# Reading the interface between a nanobody and a Copia-like domain

The starting design was a 125-residue nanobody, modelled with its three CDRs against a largely helical face of the retrotransposon Copia-like N-terminal domain-containing protein from Macleaya cordata. All structures and effects on binding were computed, not measured.

Target: MDFQNCAVRVDPLTGSNHSTWKRQITLQLGLLDFDFVLTEARPVVPTAESTDVEKATFKKWEKINKLCMMVIRGSIHETISGGIPETTTAKELFELINKQFMGTVHSRQYNLLPH

Starting design: QVQLQESGGGLVQAGGSLRLSCTTSGFTGEILVLSWFRQAPGEEREFVGAINKLTGRTYYADSVKGRFTISRDNAKNTFYLQMNSLKTEDTAVYYCAALAIVLDDDGNPVLRQYWGQGTQVTVSS

The two are predicted to dock like this:
Amino acid sequence: MDFQNCAVRVDPLTGSNHSTWKRQITLQLGLLDFDFVLTEARPVVPTAESTDVEKATFKKWEKINKLCMMVIRGSIHETISGGIPETTTAKELFELINKQFMGTVHSRQYNLLPH
Amino acid sequence: QVQLQESGGGLVQAGGSLRLSCTTSGFTGEILVLSWFRQAPGEEREFVGAINKLTGRTYYADSVKGRFTISRDNAKNTFYLQMNSLKTEDTAVYYCAALAIVLDDDGNPVLRQYWGQGTQVTVSS
């Protein structure tokens, strides 16, 4: 994804700019209205007995979760992107990145760094 | 088929005002964000401002905050850039853009950015 195509400029995440990146990506996700998947759990998978509202809520969450992960991953500098673990939710992805790069000035996340 | 068409550019004196319009058509996917960018000669294209199409939430670059306003008229598939208190440094080609969800060849949702062709704004001293 081209980061300059979105409303908020997001500098690609590197080993040295996590705090700036986190602020910028958070603003971008909020403008896109994608940020609810970072705080809300995956809805229960619908059944035939589920309401139309429940079915629609699940479909929206799944779509936005996928797009949110694409935005987050596209904001990671290519030299480090291969070291970020696969996840199924944007919430997990965001949490893993934040743990891995949190306080790069004070980092204690050596075990989460890429090989 | 997807088209963005800017209009309203022109020559204006410093301190003046100008309103740009961008009309969107041909979209089969959901438009999420409508944006304005600008590019002065010899410079990189820079972000001016954006609006979330559904919620109306706006965001502006610091250089234009307080002087420029984005609004939309969804019934006309049109959004606007109202530019007030124009300065010579606002001289640029202005582009509208739309960020939309579309389906790729495998049916998966992806984000795609679409651009207008640009309209010249010239602010004279």

Numbering runs sequentially along each chain, without an antibody scheme. From CDR1, E30 formed a salt bridge with target K63, and L32 rested against target F34. N52 in CDR2 hydrogen-bonded to the backbone of target L31. CDR3 placed I101 on target L67 and L111 on target V71, while framework residue F47 covered A7 in a target loop. This design was the first baseline.

## Trial 1: A50L, N52D, Y59I and P109Y

Combining A50L, N52D and Y59I in CDR2 with P109Y in CDR3 was predicted to weaken binding greatly. A50 had only grazed target L31, P109 had brushed target M70, and Y59 had lacked a steady partner. N52D was one suspect, since aspartate cannot donate a hydrogen bond to the target's L31 backbone as asparagine can. The variant could not be placed reliably, however, and the cause stayed open.

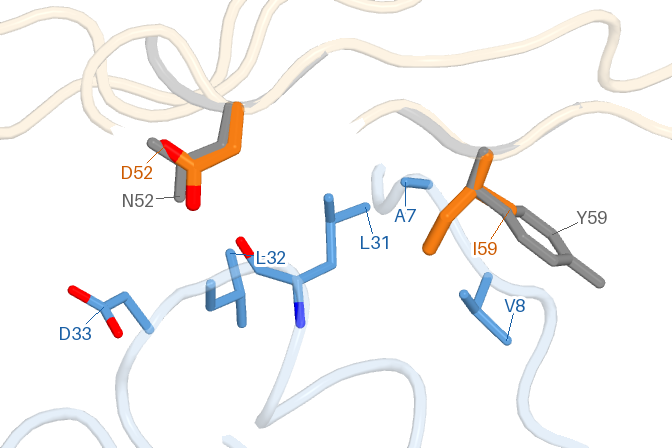
N52D and Y59I overlaid on the baseline pose near target A7, V8, L31, L32 and D33, with old side chains gray, new ones orange and target residues blue. The close-ups each come from a single predicted structure, whose polar contacts are dashed; the text follows the consensus of the predictions, so the two can differ.

## Trial 2: Y59K, L99M, P109I and Q113N

Predicted affinity was lower with Y59K in CDR2 and L99M, P109I and Q113N in CDR3. Binder L99 and P109 had lightly touched target L32 and M70, respectively, and the other two had made no consistent contact. With no dependable pose for the variant, such slender contacts did not explain the loss.

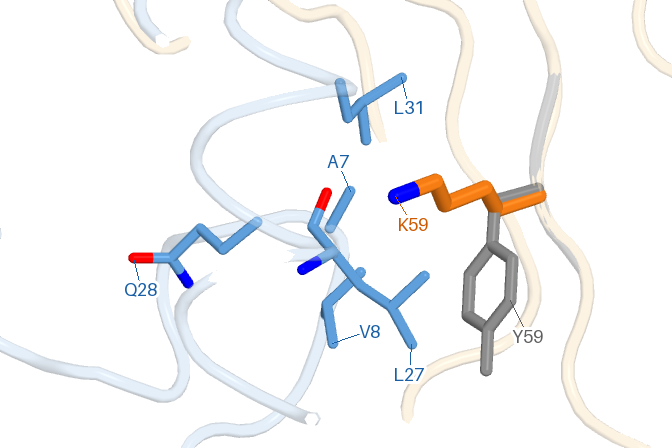
Y59K superimposed on the baseline pose, with target A7, V8, L27, Q28 and L31.

## Trial 3: I101Y

On its own, I101Y in CDR3 was expected to hurt. The isoleucine had lain against target L67, a natural pairing of aliphatic side chains. The tyrosine's position was uncertain, but its long, rigid ring may have fitted poorly against that helix.

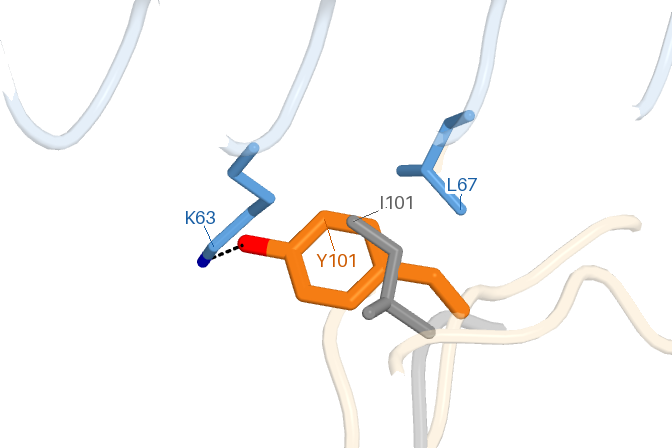
I101Y beside target K63 and L67.

## Trial 4: I101Y and L111F

Pairing I101Y with L111F was also predicted to be harmful relative to the baseline. Aromatic rings replaced the CDR3 side chains that had met target L67 and V71, and no clear binding mode emerged. Since I101Y was already unfavorable alone, this said little about phenylalanine at binder position 111.

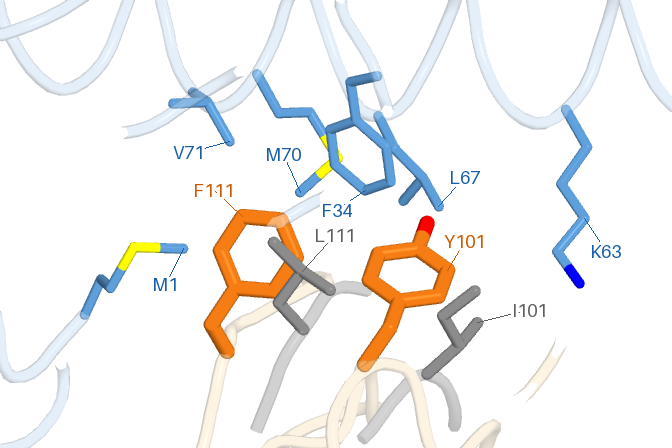
L111F and I101Y among target M1, F34, K63, L67, M70 and V71.

## Trial 5: E30F

The CDR1 mutation E30F lowered predicted affinity. Glutamate had paired with the positive charge of target K63, which phenylalanine cannot do. Losing that salt bridge was the simplest reading, although the new ring could not be located with confidence.

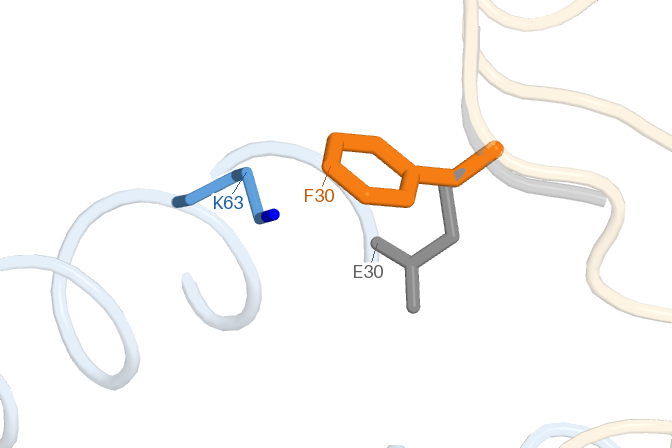
E30F laid onto the baseline pose next to target K63.

## Trial 6: R57N and I101P

Together, R57N and I101P were predicted to weaken binding severely. R57 in CDR2 had only skimmed target G30, whereas I101 had sat against target L67. Proline restricts the backbone and removes its amide hydrogen, so it may have distorted CDR3. The modelled complex was too uncertain to confirm this, and R57N could have contributed.

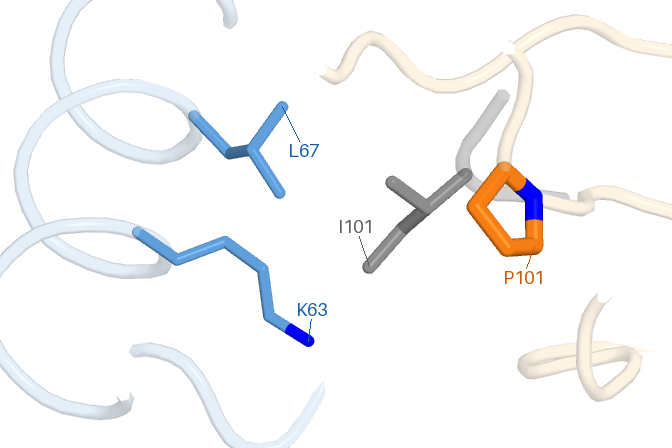
I101P on the baseline pose, with target K63 and L67.

## Trial 7: N52D, L99N, I101V and N108Q

Predicted affinity fell steeply with N52D in CDR2 plus L99N, I101V and N108Q in CDR3. The set altered the hydrogen-bonding partner of target L31, put a polar group where binder L99 had grazed target L32, and shortened the side chain on target L67. N108 had had no regular partner. The variant found no settled orientation, and several losses may have added up.

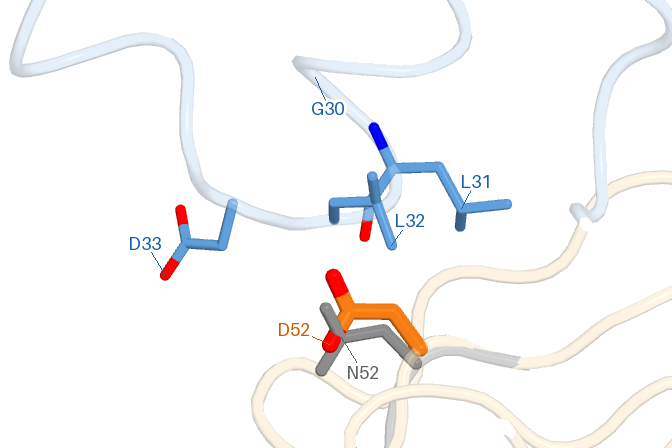
N52D overlaid on the baseline pose beside target G30, L31, L32 and D33.

## Trial 8: L32M, R57Y, I101Y and Q113T

The set L32M, R57Y, I101Y and Q113T, spanning all three CDRs, was expected to hurt badly. It changed the binder residues lying on target F34 and L67, along with R57 at the edge of target G30 and the unengaged Q113. The loss exceeded that of I101Y alone, suggesting a further cost from the other mutations, but no trustworthy pose showed where.

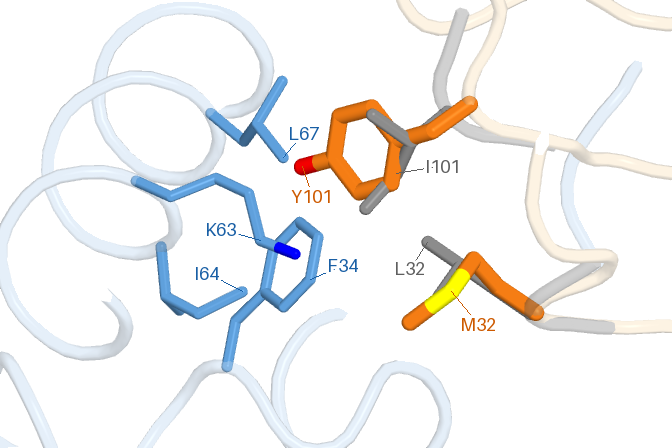
I101Y and L32M mapped onto the baseline pose, with target F34, K63, I64 and L67.

## Trial 9: V110Y

V110Y in CDR3 was predicted to strengthen binding, and the variant became the baseline. Valine had just reached target M70, and tyrosine made only glancing contact with target L67 and M70. The nanobody shifted, though, bringing its Y59 against target L27 and its P109 against target L67. The benefit probably came from this hydrophobic packing elsewhere more than from the ring's own contacts.

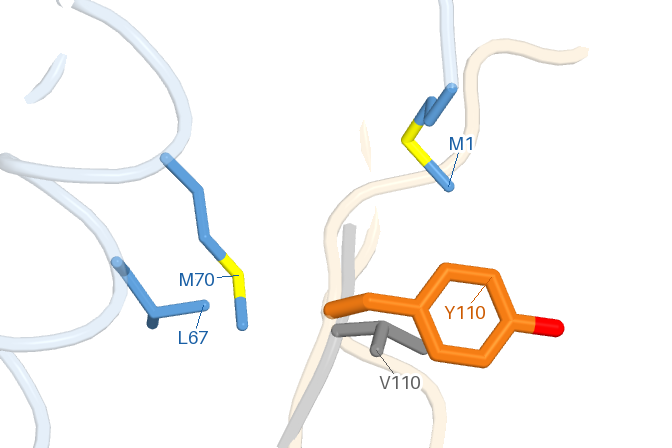
V110Y with target M1, L67 and M70.

## Trial 10: L32I, Y59A, P109Q and L111W

Against the new baseline, L32I, Y59A, P109Q and L111W gave much lower predicted affinity. All four binder positions had been engaged: L32 with target F34, Y59 with target L27 and L31, P109 with target K63, K66 and L67, and L111 with target M1, F34 and L67. The new contacts were unresolved. Removing a ring from CDR2 while forcing a bulky one into CDR3 plausibly spoiled the fit.

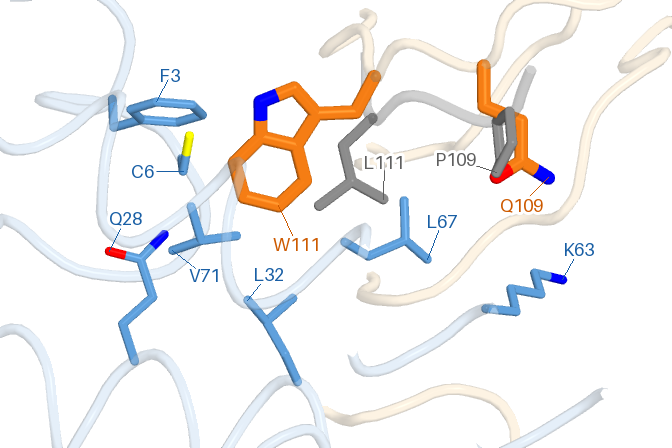
L111W and P109Q amid target F3, C6, Q28, L32, K63, L67 and V71.

## Trial 11: Q113I

The single CDR3 mutation Q113I was predicted to be very harmful. Glutamine had made only light contact with N5 and C6 in the target's loop, too little to explain so large an effect, and the variant had no reliable placement. Perhaps the loop's backbone suited a flexible, polar neighbor better than a branched, hydrophobic one.

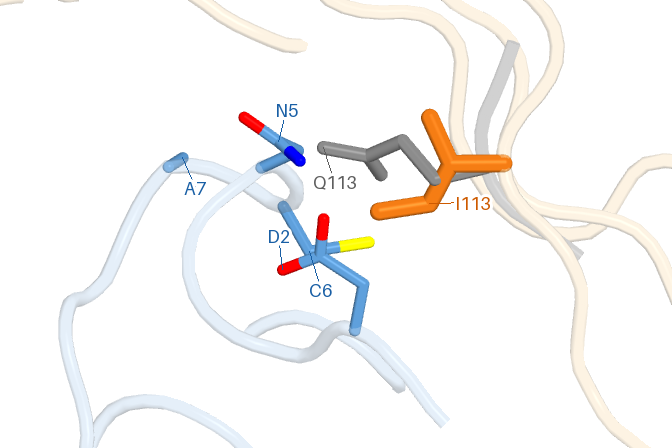
Q113I near target D2, N5, C6 and A7.

## Trial 12: I101D and P109D

Predicted affinity was higher with I101D and P109D in CDR3, and both joined Y110 in the baseline. I101 had leaned on target L67, and P109 on target K63, K66 and L67. Both aspartates now formed salt bridges with target K63, suggesting that charge pairing could stand in for packing here.

Elsewhere, binder L32 met target L32, binder S35 hydrogen-bonded to the backbone of target A7, and binder L99 reached target N5. A hydrogen bond from binder N108 to target K66 was lost. Neither mutation could be credited separately.

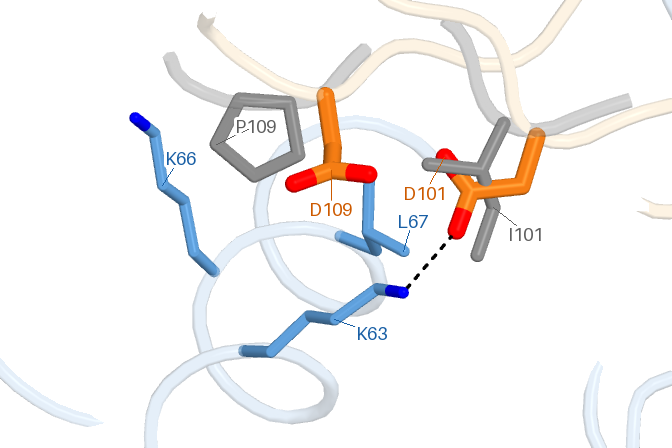
P109D and I101D beside target K63, K66 and L67.

## Trial 13: N52F, N108W, L111M and Q113E

A large weakening of binding was predicted for N52F, N108W, L111M and Q113E. In the baseline, binder N52 and Q113 had hydrogen-bonded to the target backbone at L31 and C6, respectively. N108 had merely brushed target K66, as L111 had target N5, F34 and V71. Neither phenylalanine nor charged glutamate has a side-chain donor, so loss of the backbone bonds was a reasonable guess in the absence of a convincing pose.

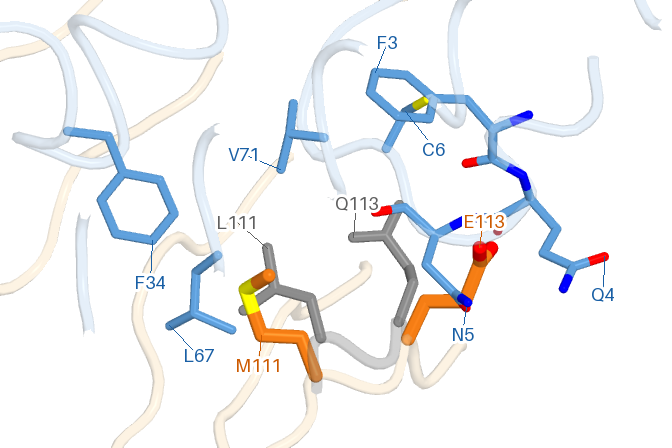
L111M and Q113E set on the baseline pose, with target F3, Q4, N5, C6, F34, L67 and V71.

## Trial 14: A50R, T55V, D109G and R112L

A50R and T55V in CDR2, with D109G and R112L in CDR3, were expected to hurt considerably. The small A50 had by now nestled against target L31, where a long, charged arginine would probably be hard to accommodate. Glycine also removed a carboxylate from beside target K63. T55 and R112 had been marginal, near target D33 and N5, respectively. How the variant sat remained unclear.

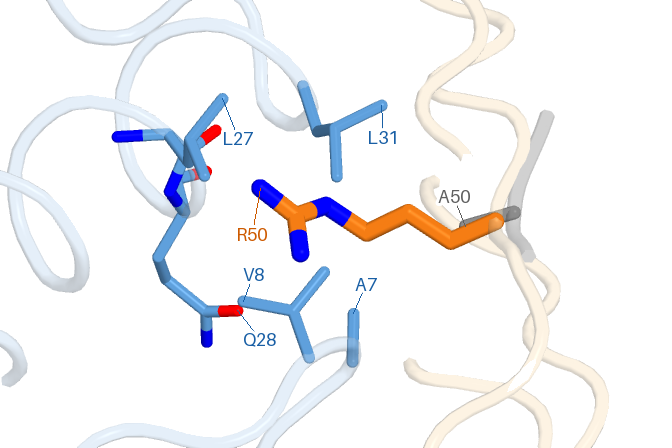
A50R superimposed on the baseline pose among target A7, V8, L27, Q28 and L31.

## Trial 15: R57T and D109W

With R57T and D109W, predicted affinity dropped sharply. R57 had hydrogen-bonded to the backbone of target G30, whereas threonine only grazed target L31. Tryptophan lay across target K63 and L67 in place of the aspartate's salt bridge.

Binder D101 gained packing against target K63, L111 reached target F3, and Q113 bonded to the backbone of target N5. Meanwhile, binder S35 lost its bond to target A7, and L99 left target N5. The new contacts apparently did not repay the lost ones.

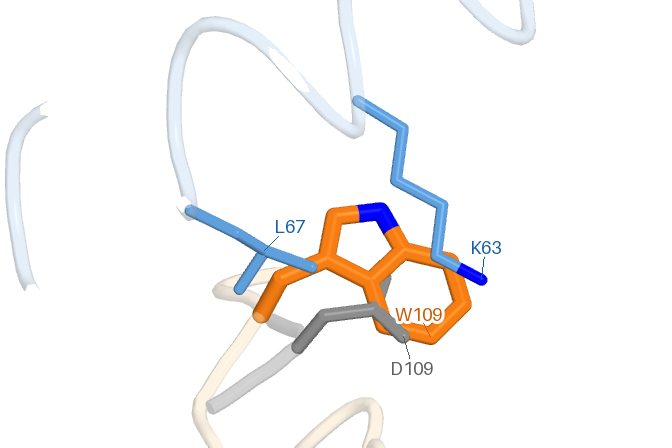
D109W with target K63 and L67.

## Trial 16: Y110W and L111H

The adjacent CDR3 mutations Y110W and L111H were predicted to be strongly harmful. Y110 had lightly touched target L67, and L111 had skirted target N5, F34 and V71. Polar histidine may have suited that mostly hydrophobic patch poorly, or tryptophan may have displaced the binder loop. The prediction was too ill-defined to tell.

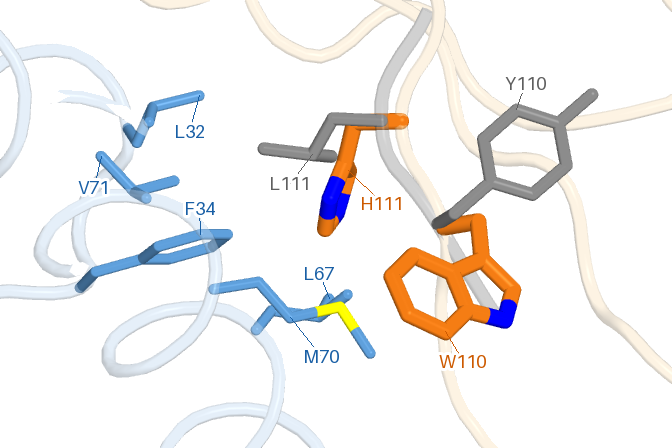
L111H and Y110W overlaid on the baseline pose near target L32, F34, L67, M70 and V71.

## Trial 17: L54D, L99T, D101I and Y110V

The combination of L54D, L99T, D101I and Y110V was expected to help, and it became the baseline. Binder L99 had contacted target N5, A7 and L32, while the smaller threonine settled against target C6. The restored I101 exchanged a salt bridge for packing against target K63 and L67, and the restored V110 grazed target L67 as tyrosine had. Position 54 in CDR2 had no stable contact before or after, and binder R57 lost its bond to target G30. A better fit of CDR3 was plausible, but no single mutation could claim the gain.

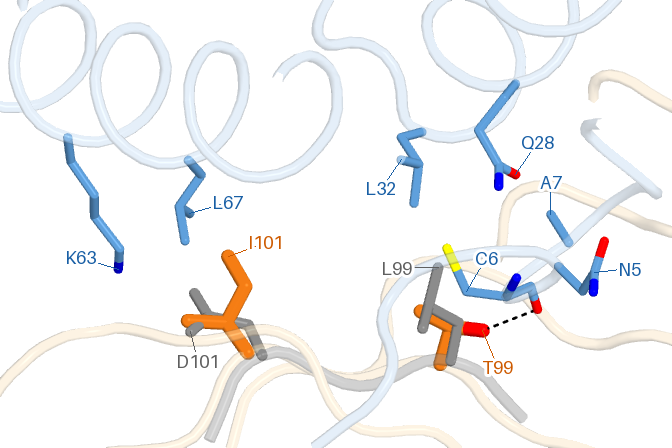
L99T and D101I with target N5, C6, A7, Q28, L32, K63 and L67.

## The final design and what the target wants

The design from trial 17 was the best overall. It differed from the start by L54D, L99T and P109D and had much higher predicted affinity, although its interface was modelled with only moderate confidence.

Final design: QVQLQESGGGLVQAGGSLRLSCTTSGFTGEILVLSWFRQAPGEEREFVGAINKDTGRTYYADSVKGRFTISRDNAKNTFYLQMNSLKTEDTAVYYCAATAIVLDDDGNDVLRQYWGQGTQVTVSS

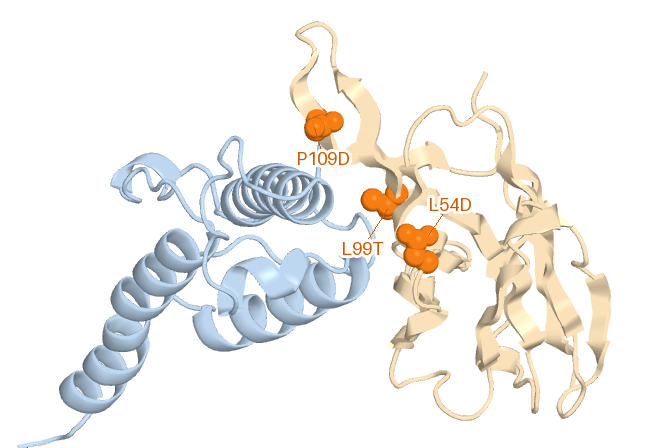
The whole final complex, with the target pale blue, the binder pale orange and the side chains changed by L54D, L99T and P109D as orange spheres.

The predictions favored hydrophobic cover over the target's helices and neighboring loop. Binder L32 lay on target L32 and F34, V33 on target A7, L31 and L32, F47 on target A7 and V8, Y59 on target L27, and L111 on target F3 and F34. Polar contacts accompanied this packing: the amides of binder N52 and Q113 bonded to the target backbone at L31 and C6, and framework E44 paired with target R9. The compact binder T99 also sat against target C6.

Near target K63, the predictions favored acidic binder residues: glutamate over phenylalanine at 30, and aspartate at 109, although the latter was never tested alone and ended up packing against the lysine. Binder position 101 accommodated isoleucine or, alongside D109, aspartate, while 110 accommodated tyrosine or valine depending on its neighbors.

The clearest binder mutations to avoid, each predicted to weaken binding by itself, were E30F, I101Y and especially Q113I. Replacing N52 or L111, enlarging A50 and putting an aromatic ring at 109 were also disfavored, but only in combination with other mutations, so those cautions are less certain.